Designing an antibody against a Halarchaeum heavy-metal-associated domain

A tryptophan on one helix is the most distinctive residue of this site on the heavy-metal-associated domain-containing protein from Halarchaeum. Acidic side chains flank it, and a second helix carries several arginines. The binder is an antibody Fv, numbered sequentially along each chain. All structures here are modeled, so every effect on binding is a prediction.

Target: MSYTSSRDDAAYERFELSVAGLEAAEESRVAQRVERAPGVREVRPDAAAGVVTLVAEGEVAVGDAEWILETAGYPVE

Starting design: VH: QVQLVQSGAEVKKPGSSVKVSCKASGYRLTNFYVNWVRQAPGQGLEWIGQIDLDDGETNYNAKFQGRVTITVDKSTTTAYMELSSLRSEDTAVYFCAGYYWGFLSRALSYWGQGTTVTVSS VL: DIQMTQSPSSLSASVGDRVTITCKASQDIDGYLAWYQQKPGKAPKFLIYYADDLVWGVPDRFSGSGSGTDFTLTISSLQPEDFATYFCQQYYSLPTTFGQGTKLEIK

Variant 1. Heavy-chain Phe103 in CDR-H3 rests against target Tyr3, Pro38 and Val60, while light-chain Trp56 meets target Thr71, Ala72 and Gly73. What do Phe103Arg and Trp56Ile do? Result: Predicted affinity is far lower, with no reliable bound structure. Losing two aromatic surfaces together may be too costly.

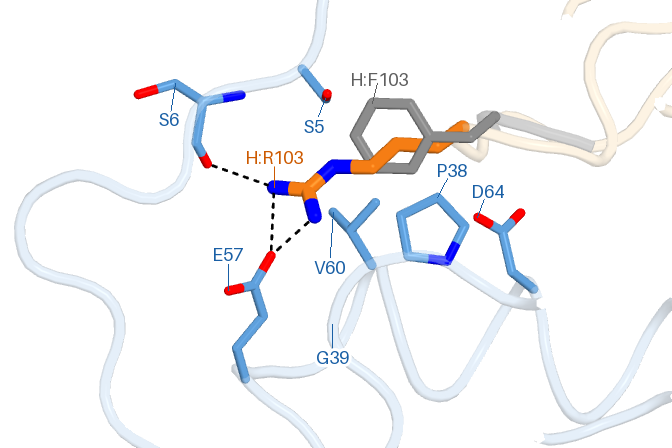
Heavy-chain Phe103Arg near target Pro38, Val60 and Asp64, with the old side chain gray, the new orange and target residues blue. These views use one predicted model apiece and draw its polar contacts as dashes; some don't hold up in repeat predictions, and the text doesn't count them.

Variant 2. Light-chain Tyr49 contacts target Arg33, Trp67 and Thr71, and light-chain Asp52 forms a salt bridge with target Arg36. How do Tyr49Asn and Asp52Asn fare? Result: The pair is computed to be strongly unfavorable, leaving the complex uncertain. Asparagine offers neither ring nor charge, and either loss could matter.

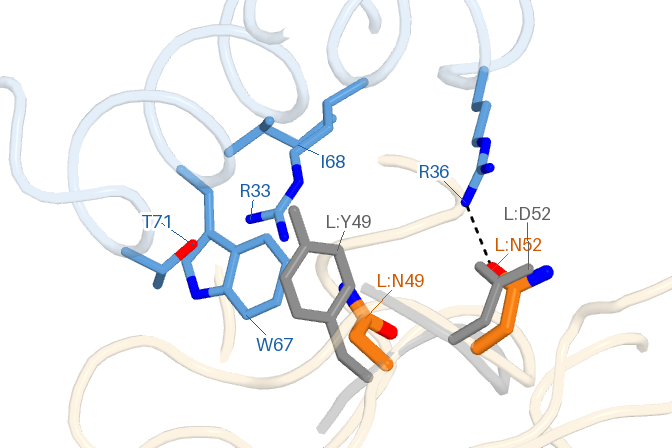
Light-chain Tyr49Asn and Asp52Asn near target Arg33, Arg36 and Trp67.

Variant 3. Heavy-chain Val34 has no stable target contact, and heavy-chain Gly102 only grazes target Tyr3, Val60 and Asp64. What follows from Val34Ile and Gly102Trp? Result: They are predicted to improve binding, and both enter the running best. Trp102 lies against target Val60, Gly63 and Asp64, while Ile34 makes no lasting contact. The indole plausibly covers helix surface that glycine left open.

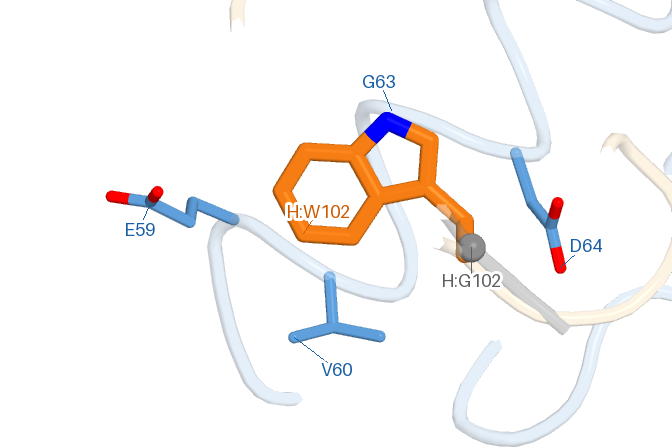
Heavy-chain Gly102Trp near target Val60, Gly63 and Asp64.

Variant 4. Beside heavy-chain Trp102 and its helix contacts, Phe103 touches target Pro38 and Val60. What about Trp102Gly with Phe103Arg? Result: Predicted affinity is much lower, and no dependable binding position emerges. Stripping adjacent rings may leave the loop too little nonpolar surface.

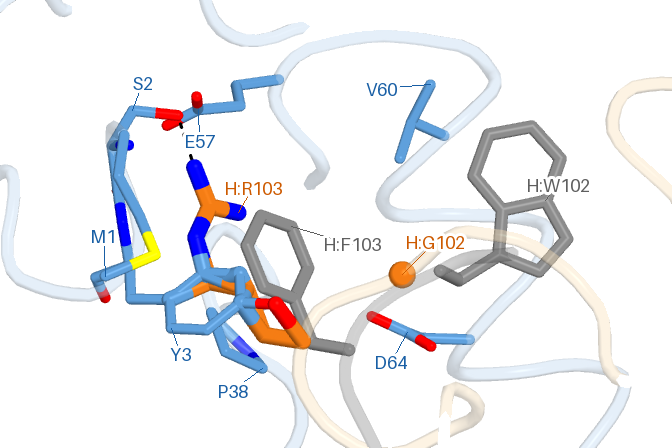
Heavy-chain Trp102Gly and Phe103Arg near target Pro38, Val60 and Asp64.

Variant 5. Heavy-chain Arg28 hydrogen-bonds to the backbone of target Val76, light-chain Asp53 pairs with target Arg36, and light-chain Leu94 has no regular contact. How do Arg28Ser, Asp53Lys and Leu94Val perform? Result: They are predicted to impair binding severely, with no trustworthy complex. Repulsion between Lys53 and target Arg33 and Arg36 is one possible cause.

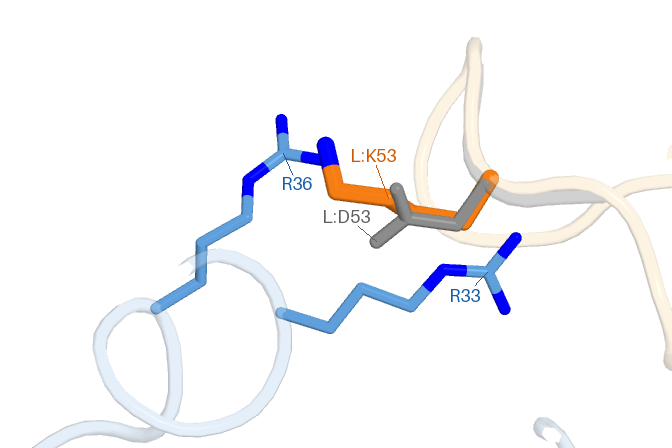
Light-chain Asp53Lys, overlaid on the earlier pose, near target Arg33 and Arg36.

Variant 6. Heavy-chain Arg106 now has no consistent target contact, and heavy-chain Ser109 brushes target Trp67. What do Arg106Phe and Ser109Tyr bring? Result: The change is computed to be highly unfavorable, and the placement becomes unreliable. The old contacts do not explain this.

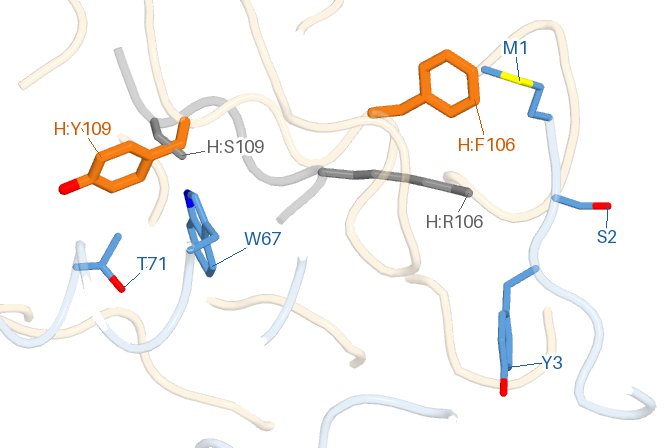
Heavy-chain Arg106Phe and Ser109Tyr near target Tyr3, Trp67 and Thr71.

Variant 7. Heavy-chain Ser105 hydrogen-bonds to target Asp64, and both it and light-chain Tyr49 touch target Trp67. What happens with Ser105Met and Tyr49Asp? Result: Predicted affinity is far lower, without a credible bound arrangement. Methionine may crowd the helix, while aspartate removes an aromatic neighbor of Trp67.

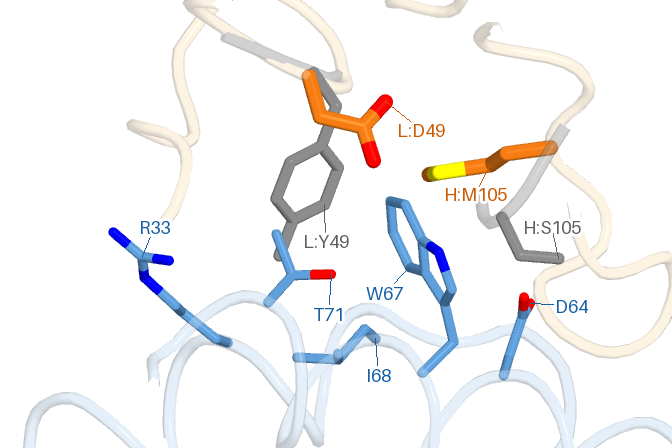
Heavy-chain Ser105Met and light-chain Tyr49Asp, overlaid on the earlier pose, near target Asp64 and Trp67.

Variant 8. Heavy-chain Phe103 contacts target Pro38 and Val60, and its backbone bonds to target Asp64. What does Phe103Arg do alone? Result: It is computed to be favorable and joins the running best. Arg103 keeps the backbone bond, and the antibody shifts so that heavy-chain Leu104 gains packing against target Pro38, Asp64 and Trp67. That reseating may explain the gain. This design differs from variant 4 only in having Trp102, so the tryptophan appears essential alongside Arg103. Variant 1 also lacked it, so light-chain Trp56Ile cannot be singled out there.

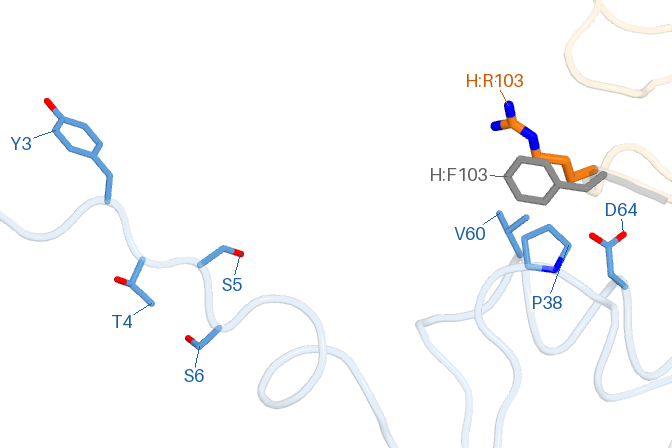
Heavy-chain Phe103Arg near target Pro38, Val60 and Asp64.

Variant 9. Heavy-chain Tyr99 makes no stable target contact, light-chain Tyr32 skims target Pro38, and light-chain Asp52 pairs with target Arg36. How do Tyr99Met, Tyr32Leu and Asp52Glu fare? Result: Predicted affinity is higher, and the running best takes all three. Glu52 keeps the salt bridge and also lies along Arg36, whereas Met99 and Leu32 have no lasting target contact. Glutamate's extra reach may help, though its share is not isolated.

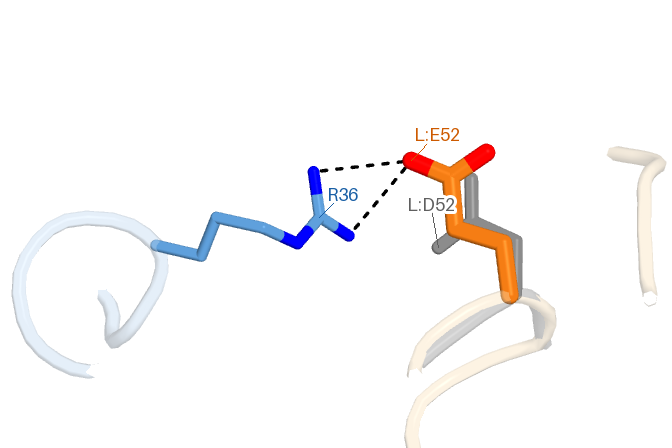
Light-chain Asp52Glu beside target Arg36.

Variant 10. Heavy-chain Ser109 sits at the edge of target Trp67. What does Ser109Thr change? Result: Predicted affinity is essentially unchanged, so serine stays. Threonine hydrogen-bonds to Trp67 and presses against it, but these added contacts bring no evident benefit.

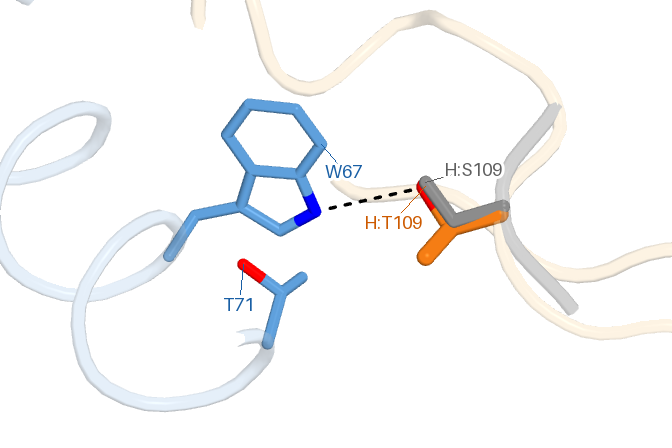
Heavy-chain Ser109Thr near target Trp67 and Thr71.

Variant 11. Heavy-chain Ser105 meets target Asp64 and Trp67, and light-chain Asp53 meets target Arg33 and Arg36. What about Ser105Trp with Asp53Glu? Result: The pair is predicted to impair binding greatly, leaving no convincing complex. Since glutamate preserves the charge, bulk at position 105 is the likelier cause.

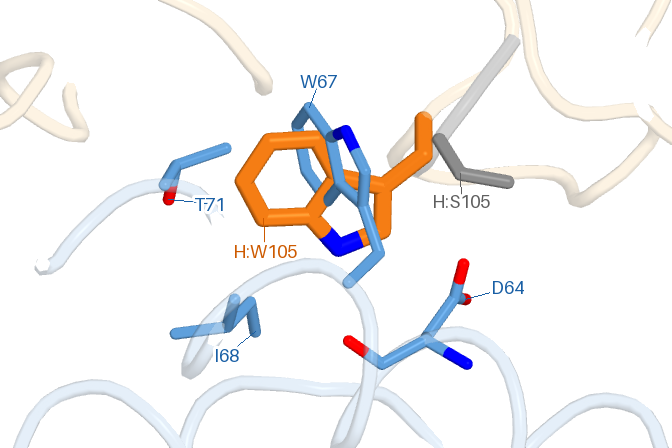
Heavy-chain Ser105Trp, overlaid on the earlier pose, near target Asp64 and Trp67.

Variant 12. Heavy-chain Tyr100 leans on target Trp67, and light-chain Tyr50 on target Pro38. How do Tyr100Trp and Tyr50Phe perform? Result: They are computed to be about neutral and are not kept. Both rings retain their partners, and Phe50 also reaches target Arg36. At target Glu70, a new salt bridge from heavy-chain Arg28 may offset a lost hydrogen bond from heavy-chain Tyr110.

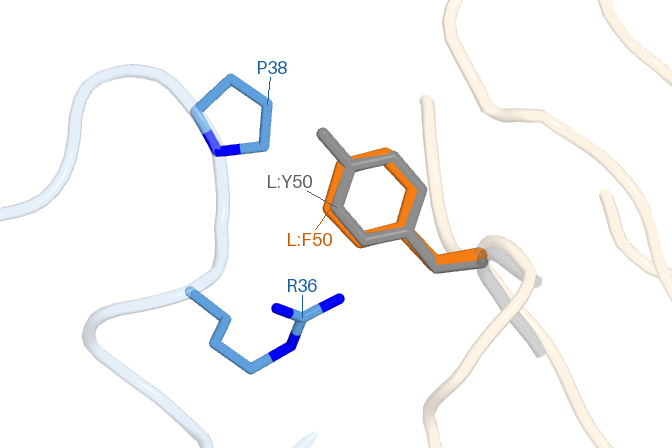
Light-chain Tyr50Phe near target Arg36 and Pro38.

Variant 13. Heavy-chain Tyr100 and Ser105 both touch target Trp67, Ser105 also bonds to target Asp64, and light-chain Tyr50 contacts target Pro38. What do Tyr100His, Ser105Gly and Tyr50Phe do? Result: Predicted affinity is lower. His100 and Phe50 keep their contacts, but Gly105 scarcely reaches Asp64 or Trp67, and heavy-chain Tyr110 loses target Glu70. Glycine may be too small or flexible to anchor the loop.

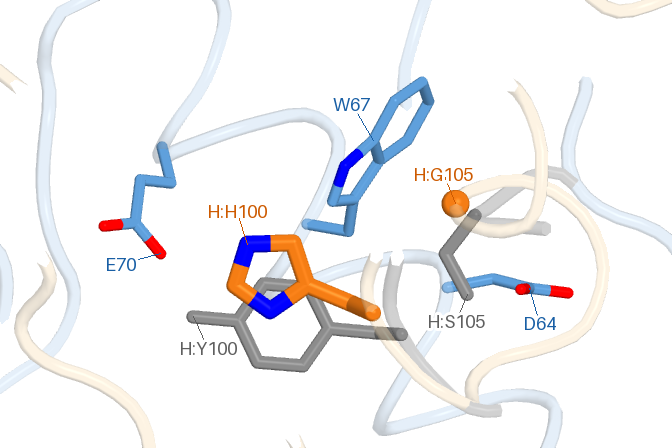
Heavy-chain Tyr100His and Ser105Gly near target Asp64, Trp67 and Glu70.

Variant 14. Heavy-chain Gly26 has no regular target contact, while heavy-chain Ser105 and light-chain Tyr49 adjoin target Trp67 and bond to Asp64 and Arg33, respectively. What follows from Gly26Asp, Ser105Thr and Tyr49Ile? Result: The set is computed to be very unfavorable, with the binding position unresolved. Branched side chains may fit poorly around Trp67, and isoleucine lacks tyrosine's hydroxyl.

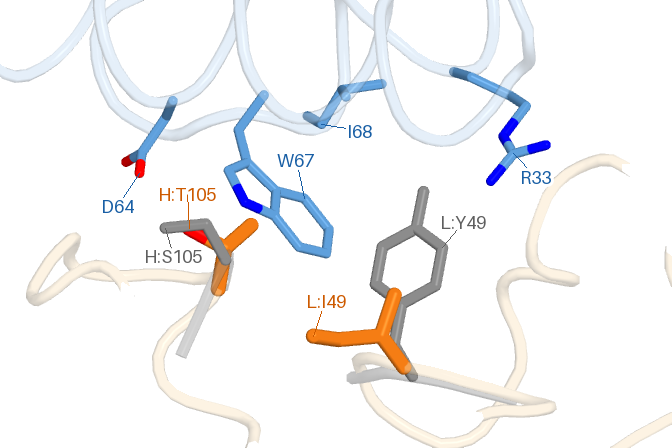
Heavy-chain Ser105Thr and light-chain Tyr49Ile near target Arg33, Asp64 and Trp67.

Variant 15. Heavy-chain Trp101 and Trp102 cover target Val60, with Trp102 extending to Gly63 and Trp67, and light-chain Asp53 pairs with target Arg36. How do Trp101Val, Trp102Lys and Asp53Thr fare? Result: Predicted affinity is far lower, and no reliable complex forms. Lost aromatic packing, the lost charge or both could be responsible.

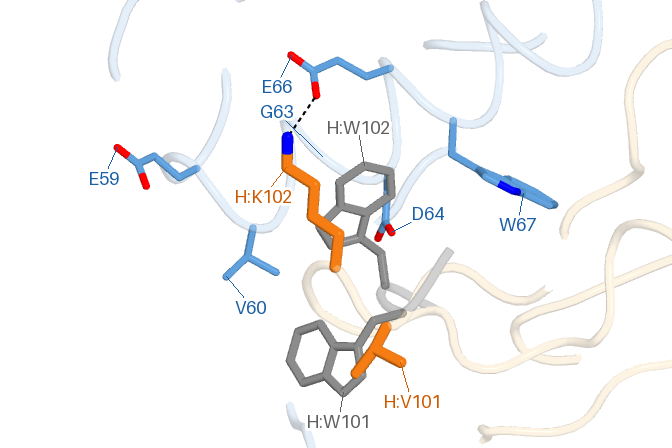
Heavy-chain Trp101Val and Trp102Lys near target Val60, Gly63 and Trp67.

Variant 16. Heavy-chain Tyr100 rests on target Trp67, which heavy-chain Ser109 only brushes. What do Tyr100Asp and Ser109Phe bring? Result: They are predicted to impair binding. Phe109 reaches target Thr71, and Asp100 still touches Trp67 but sits close to target Glu70. Repulsion between the acids may contribute, as may heavy-chain Leu104 losing Trp67.

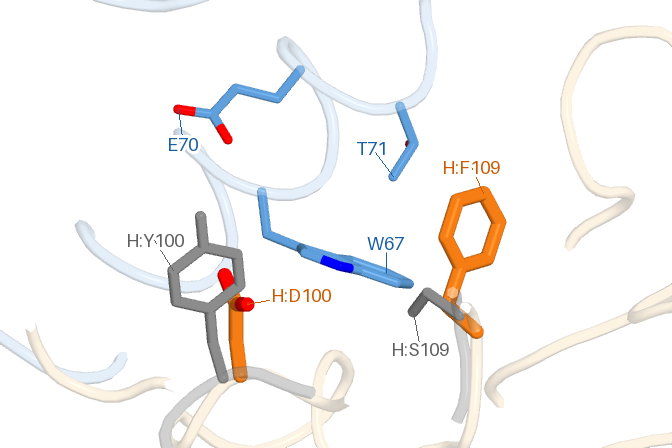
Heavy-chain Tyr100Asp and Ser109Phe near target Trp67, Glu70 and Thr71.

The best design overall is variant 9, with predicted affinity far above the start and a confidently modeled interface. It carries heavy-chain Val34Ile, Tyr99Met, Gly102Trp and Phe103Arg, plus light-chain Tyr32Leu and Asp52Glu.

Final design: VH: QVQLVQSGAEVKKPGSSVKVSCKASGYRLTNFYINWVRQAPGQGLEWIGQIDLDDGETNYNAKFQGRVTITVDKSTTTAYMELSSLRSEDTAVYFCAGMYWWRLSRALSYWGQGTTVTVSS VL: DIQMTQSPSSLSASVGDRVTITCKASQDIDGLLAWYQQKPGKAPKFLIYYAEDLVWGVPDRFSGSGSGTDFTLTISSLQPEDFATYFCQQYYSLPTTFGQGTKLEIK

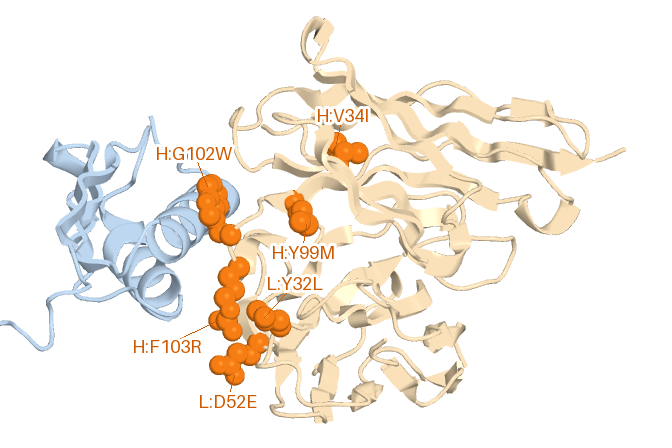
The final complex, with the target pale blue, the binder pale orange and side chains differing from the start as orange spheres.

What does this target want from a binder? The predictions favor surrounding target Trp67 with rings from heavy-chain Tyr100 and Trp102 and light-chain Phe46 and Tyr49, and covering target Val60 with heavy-chain Trp101 and Trp102. The backbone of heavy-chain positions 103 to 105 bonds to target Asp64, with arginine favored at 103 beside Trp102, leucine packing at 104 and a small serine at 105. On the other helix, light-chain acids at 52 and 53 pair with target Arg36, while light-chain Trp56 lies across target Arg29, Val30 and Arg33.

The predictions argue against bulk or glycine at heavy-chain 105, large rings at heavy-chain 109, an acid near target Glu70, and removing the ring at light-chain 49 or the charges facing target Arg36. These cautions come from combined substitutions, so each remains an inference.